# Mutations in a minibinder directed at FabZ

The starting design was a 65-residue minibinder whose strands lay against helices, strands and loops of its target, the 3-hydroxyacyl-[acyl-carrier-protein] dehydratase FabZ from Planctomycetota. All structures and binding outcomes described here were computed, and none was measured in an assay.

Target sequence: MSVQEIENRIPHRAPMRLVDEIVSEDDKRIVCRKTFRDDESFVQGHFPGYPLVPGVIQCECCLQAGAILLQKFTPEGDDVIPVATRMDNVKFKNMVRPGDTVQIEVTLKEQLSNAFFLTGKMTIDGKTTARLDFACSVTTPRESNSAAPKKESGV

Starting binder sequence: GKRLRLVQVLAFDMDTGELKVIPPEEFELPENVPVPFRMEGKYVFRFVQEVDGKKYLVFAFFEEQ

In silico complex, binder last:
Amino acid sequence: MSVQEIENRIPHRAPMRLVDEIVSEDDKRIVCRKTFRDDESFVQGHFPGYPLVPGVIQCECCLQAGAILLQKFTPEGDDVIPVATRMDNVKFKNMVRPGDTVQIEVTLKEQLSNAFFLTGKMTIDGKTTARLDFACSVTTPRESNSAAPKKESGV
Amino acid sequence: GKRLRLVQVLAFDMDTGELKVIPPEEFELPENVPVPFRMEGKYVFRFVQEVDGKKYLVFAFFEEQ
């Protein structure tokens, strides 16, 4: 449940690693945690006098937690990561501010070959801040043509 | 059909996490970006763009007209 464990499972690094710890995990579900700090680079200037975590950063938290959960389906080897291919039903219900600690819950709902369909939900003290549905594909990096956290060149 | 207007661009430096807010008039959507998703009534394109060896995670927001 340490940063070391997360960084062994996904390639994301500070300051764009958006998961601080794995709280719990089973075959179909992961719960992660992130505490947003005042000095997060992506809240500087967003917005002057009332810093907020951008909504799209909340989505990225869910995508990274999903990548951790799906790591077991990736072949061992260089630069193989799950690639986010879609997001749907994205909703933001409450703001996230520096100082907040979020729980990030991702559930694998369905797998069809190398395509994975997930839901993501973020909460602060049980109150939802964001939720989305999303899909990932597990392919070799040279075959990816989707919008991943890091777009690899397709073939 | 639908008509979409670019209203906001957020670019996150993938190495530093720094957020750049790019004026819509200074931004052109690249070819071959993934399909957009809906977020709070907007269409949002999410993609990685490399400029001079630096990679950015970009979100381009469009509104229906």

The modelled interface was largely hydrophobic. Binder F12 nestled among target F42, P54, V56 and I57, and binder L19 lay against target F42 and H46. Nearby, the backbone of binder T16 hydrogen-bonded to target S41, and that of binder G17 to the backbone of target F42. Binder F37, M39 and E40 covered a patch formed by target M87, V90 and F92, while binder M39, F59 and F61 met target V56. Target E60 lay against binder L57 and F59 and formed a salt bridge with binder R46, which also touched target L63. Binder P34 rested on target A147.

Each trial mutated the binder, starting from the best design so far, and was compared with that design.

## Trial 1: E18D

With E18D in place, predicted binding was about the same as for the starting design. In strand 2, the glutamate had only grazed target S41, whereas the shorter aspartate hydrogen-bonded to it. The new bond brought no evident benefit, perhaps because water competes for both partners, and the mutation was not kept.

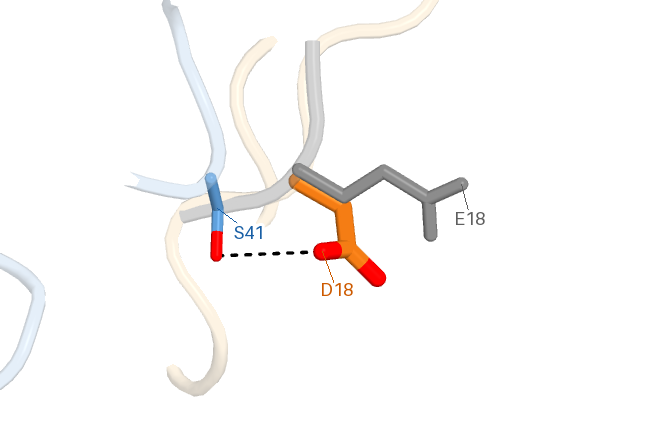
E18D beside target S41, with the old side chain in gray, the new one in orange and the target in blue. Throughout, dashed lines are the polar contacts of just the one model drawn; a bond that most other predictions lack is treated as absent in the text.

## Trial 2: M39L

When M39L was introduced, the predicted verdict was improvement. This strand 3 residue kept its contacts with target V90 and F92 but no longer reached V56. The pose shifted, separating binder E40 from target F92 and binder F61 from target V56. These losses do not explain the gain, although the less flexible leucine may have fitted the hydrophobic patch at a lower entropic cost. M39L was carried forward.

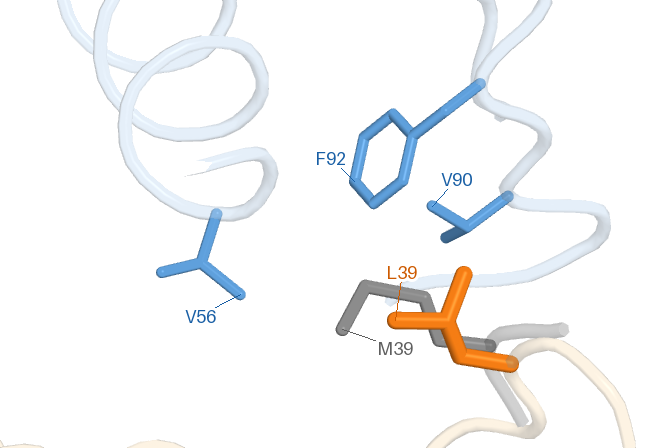
M39L with target V56, V90 and F92.

## Trial 3: L39Y+F59L

L39Y+F59L was evaluated, and the computed verdict was a large loss. Binder L39 had rested against target V90 and F92, and binder F59, in strand 5, against target V56 and E60. The variant could not be placed reliably and was discarded. Tyrosine may have crowded the first site, or leucine underfilled the second.

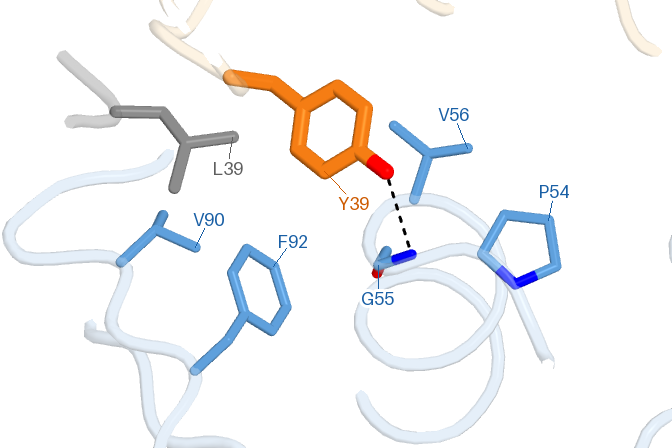
L39Y with target P54, G55, V56, V90 and F92.

## Trial 4: L19Y

In the modelled complex, L19Y was an affinity-reducing change. The strand 2 tyrosine contacted target F42 and H46, as leucine had, but binder F12 lost touch with target P54. The larger ring may therefore have disturbed neighbouring packing. Leucine was retained.

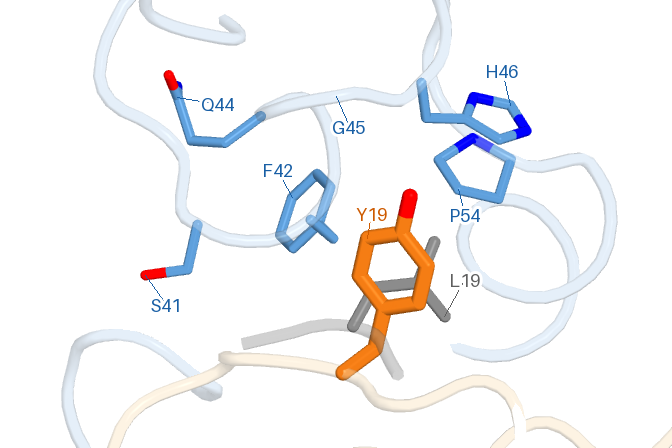
L19Y with target F42, H46, P54 and nearby residues.

## Trial 5: F12H

Predicted binding after F12H was far weaker. In strand 1, phenylalanine had occupied the nonpolar cluster of target F42, P54, V56 and I57; with histidine, no dependable binding mode emerged. A smaller, polar ring was probably a poor match for those side chains, and F12 was retained.

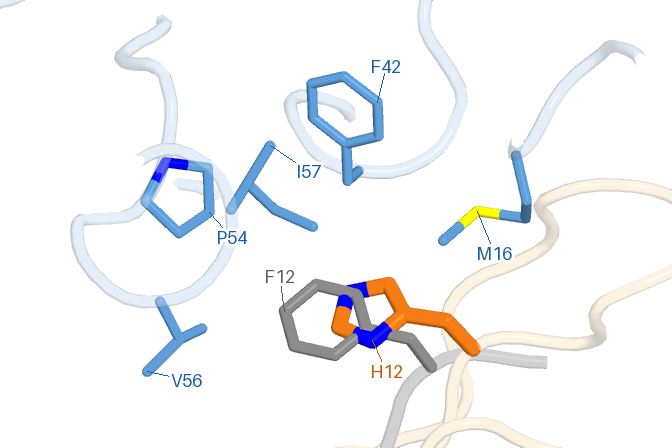
F12H with target M16, F42, P54, V56 and I57.

## Trial 6: E18N+F59H

Applied to the best design so far, E18N+F59H was predicted to disfavor binding strongly. Binder E18 had only brushed target S41, whereas binder F59 had lain against target V56 and E60. The variant's placement was uncertain, and it was dropped. Since position 18 had tolerated aspartate, a polar histidine beside target V56 was the likelier cause, though neither mutation was tested alone.

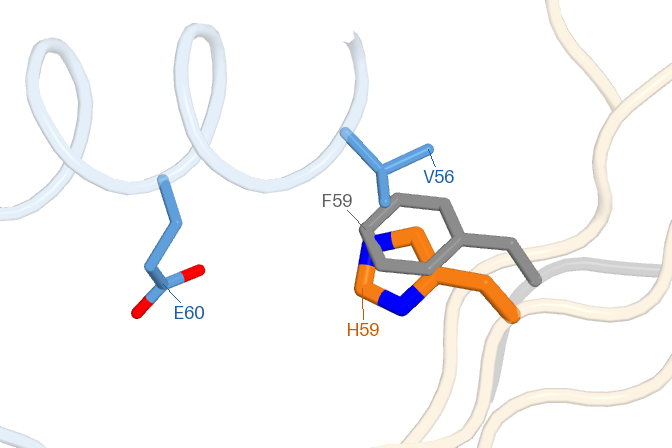
F59H with target V56 and E60.

## Trial 7: V48H

With V48H in place, predicted binding was stronger than for the best design so far. The strand 4 valine had scarcely reached E152 in the target's C-terminal tail, whereas histidine settled against it. Elsewhere, binder M14 gained a contact with target M16. A longer, polar side chain plausibly suited this polar stretch of the target. V48H was carried forward with M39L.

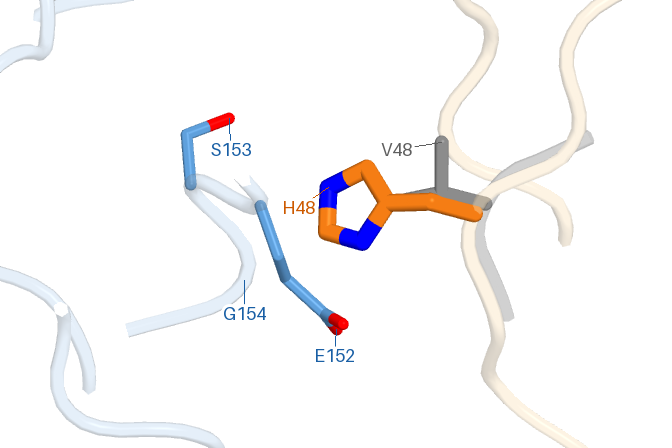
V48H with target E152, S153 and G154.

## Trial 8: Q8E+F59Y

When Q8E+F59Y was introduced, the predicted verdict was improvement. Binder position 8, in strand 1, made no persistent target contact before or after. Binder Y59 preserved the ring's contacts with target V56 and E60 and added a hydrogen bond to E60. Pairing a hydroxyl with that carboxylate is the more apparent explanation, but a contribution from Q8E cannot be excluded. Both were carried forward, and in the resulting design binder H48 lay against target S153 and hydrogen-bonded to it.

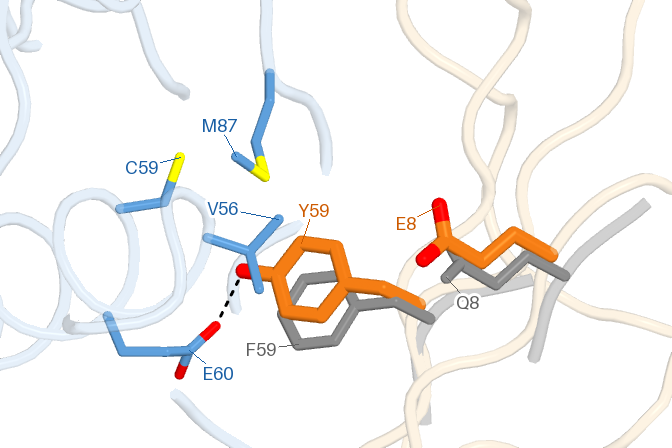
Q8E+F59Y with target V56, C59, E60 and M87.

## Trial 9: H48V+Q49E

Evaluation of H48V+Q49E gave a large predicted loss. Valine gave up the packing and hydrogen bond with target S153 and only skimmed target P149, while binder M14 parted from target M16. Binder position 49, also in strand 4, had no lasting target contact in either form. Removing histidine probably contributed, although the added negative charge may also have mattered. The pair was not kept.

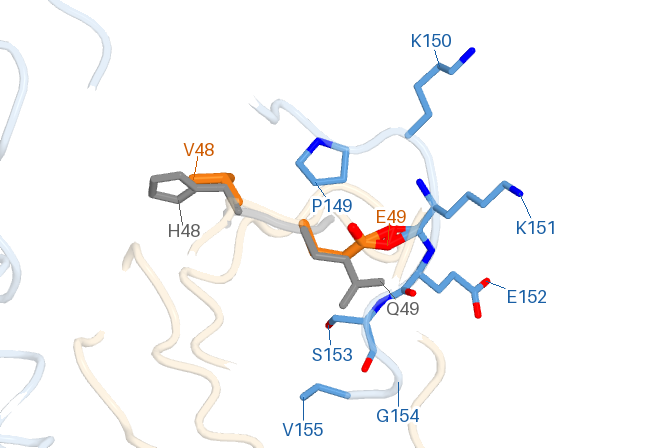
H48V+Q49E with target residues P149 through V155.

## Trial 10: F37V+R38Q

In the modelled complex, F37V+R38Q was a strongly affinity-reducing change. In strand 3, binder F37 had spanned target M87 and V90, but valine reached only M87. Glutamine also lost the faint contact that binder R38 had made with target V90. Uncovering V90 was thus a plausible cause, and neither mutation was retained.

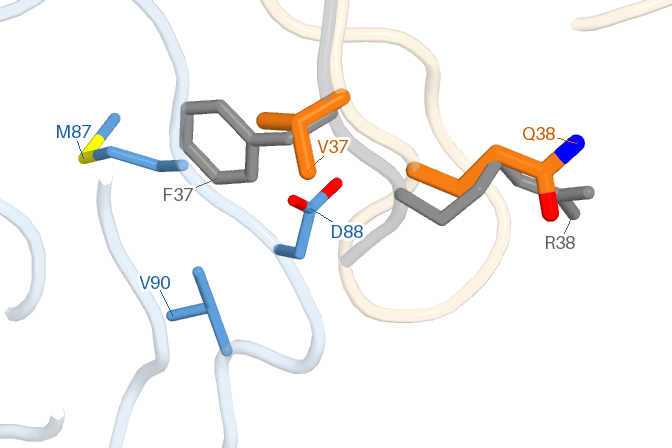
F37V+R38Q with target M87, D88 and V90.

## Trial 11: F37M

Computed binding after F37M was far weaker. Methionine kept the contact with target M87 but not V90, and binder H48 lost its hydrogen bond to target S153. Hydrophobicity alone therefore seemed insufficient, suggesting that the breadth and rigidity of the ring mattered. F37 stayed.

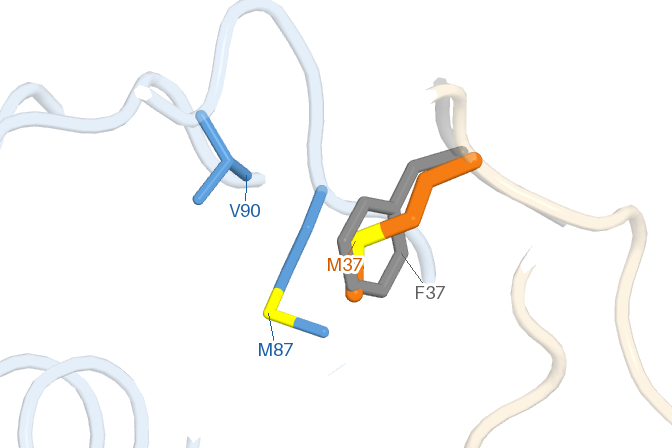
F37M with target M87 and V90.

## Trial 12: H48V+Y59F

Applied to the best design so far, H48V+Y59F was predicted to disfavor binding strongly. Binder V48 had no stable target contact to replace those with S153, and binder M14 again left target M16. Binder F59 still met target V56 and E60 but lacked the hydrogen bond. This double reversion supported the joint value of H48 and Y59 without separating their contributions, and both residues were retained.

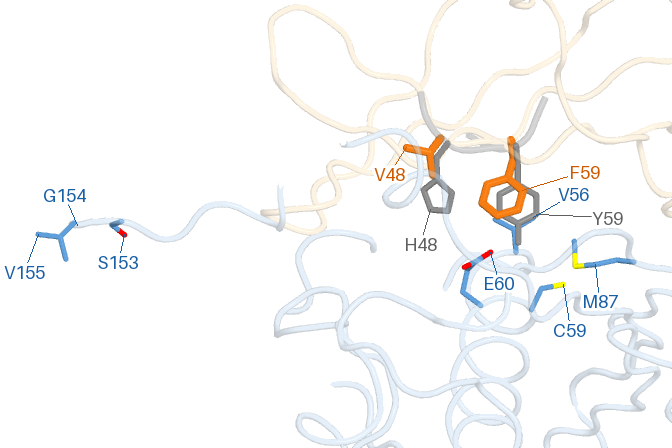
H48V+Y59F with target V56, E60, S153 and nearby residues.

## Trial 13: F37V

With F37V alone in place, predicted binding was far weaker than for the best design so far. As with methionine, contact with target M87 survived, while contact with target V90 and the hydrogen bond between binder H48 and target S153 disappeared. F37V was thus sufficient for a large loss without R38Q, and was discarded. The ring may have helped to hold the wider interface in position.

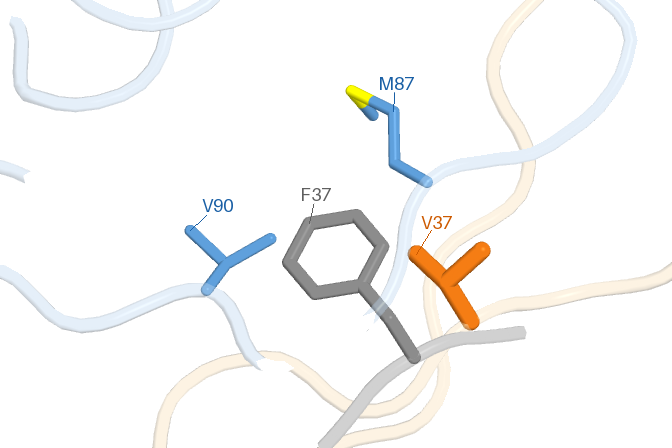
F37V with target M87 and V90.

## Trial 14: R46V

When R46V was introduced, the predicted verdict was severe impairment. The strand 4 arginine had formed a salt bridge with target E60 and leaned against target L63, and the variant had no trustworthy bound arrangement. Valine lacks both the charge and the reach of arginine, either of which may have mattered. R46 was kept.

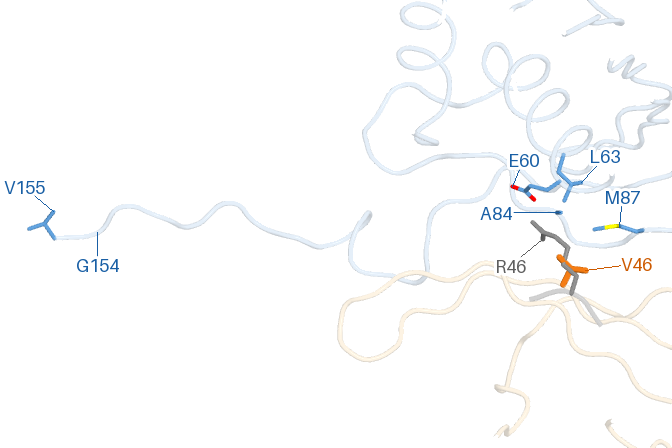
R46V with target E60, L63 and nearby residues.

## Trial 15: D15A+R46I

D15A+R46I was evaluated, and the computed verdict was a large loss. Binder D15, in a loop, had made only glancing contact with target A14 and P15, whereas binder R46 had engaged target E60 and L63. The variant could not be positioned with confidence and was dropped. Given the R46V result, losing arginine was the likelier cause, although D15A was not tested separately.

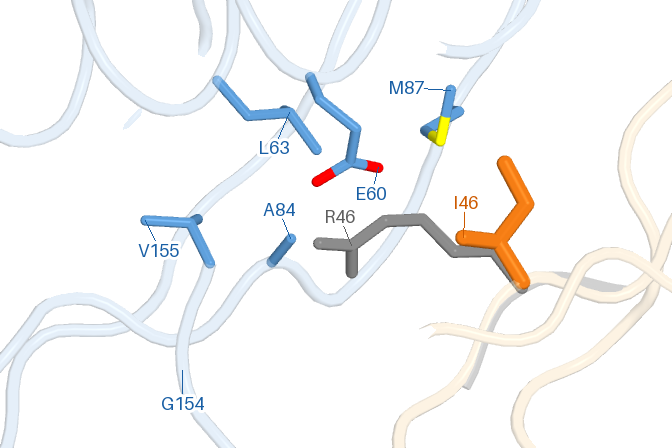
R46I, with the variant laid onto the earlier design's pose, beside target E60, L63 and nearby residues.

## Trial 16: T16S+Q49F

For the binder in complex with FabZ, T16S+Q49F was predicted to reduce affinity sharply. Binder loop residue T16 had hydrogen-bonded to target S41 through its backbone, and binder Q49 had made no sustained contact. No reliable complex emerged, and the pair was discarded. The earlier contacts do not explain this result, since serine could in principle make the same backbone bond.

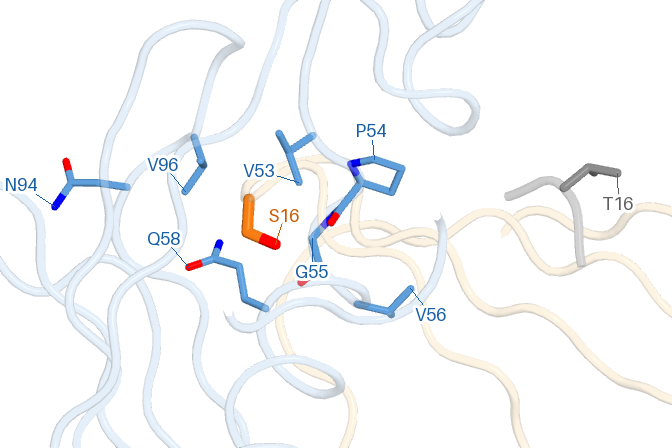
T16S, with the variant laid onto the earlier design's pose, beside target V53, P54, G55, V56, Q58, N94 and V96.

## The design with Q8E+M39L+V48H+F59Y

The best design overall arose in trial 8 and carried Q8E+M39L+V48H+F59Y. Its predicted binding was far better than that of the starting design, and its interface was modelled with confidence.

Final binder sequence: GKRLRLVEVLAFDMDTGELKVIPPEEFELPENVPVPFRLEGKYVFRFHQEVDGKKYLVYAFFEEQ

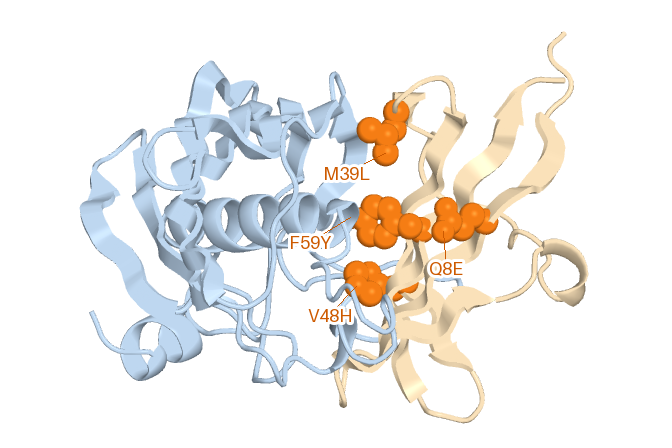
The final complex, with the target in pale blue, the binder in pale orange and the Q8E+M39L+V48H+F59Y side chains as orange spheres.

Against this target, the predictions favored closely fitted hydrophobic side chains: phenylalanine at binder position 12 for target F42, P54, V56 and I57, phenylalanine at 37 to span target M87 and V90, leucine at 39 for target V90 and F92, and leucine at 19 for target F42 and H46. Backbone hydrogen bonds from binder T16 and G17 to target S41 and F42 persisted, and binder M14 and L57 added packing against target M16 and E60, respectively.

The favored polar partners were binder R46 and Y59, offering target E60 a positive charge and an aromatic hydroxyl, and binder H48, reaching S153 in the target's tail. Binder E8 had no demonstrated role. The predictions argued against histidine at binder position 12, tyrosine at 19, valine or methionine at 37, and short hydrophobic residues at 46 or 48. Tyrosine at 39, leucine or histidine at 59, and mutations at 15, 16, 38 and 49 appeared only in unfavorable pairs, so their individual effects remained unresolved.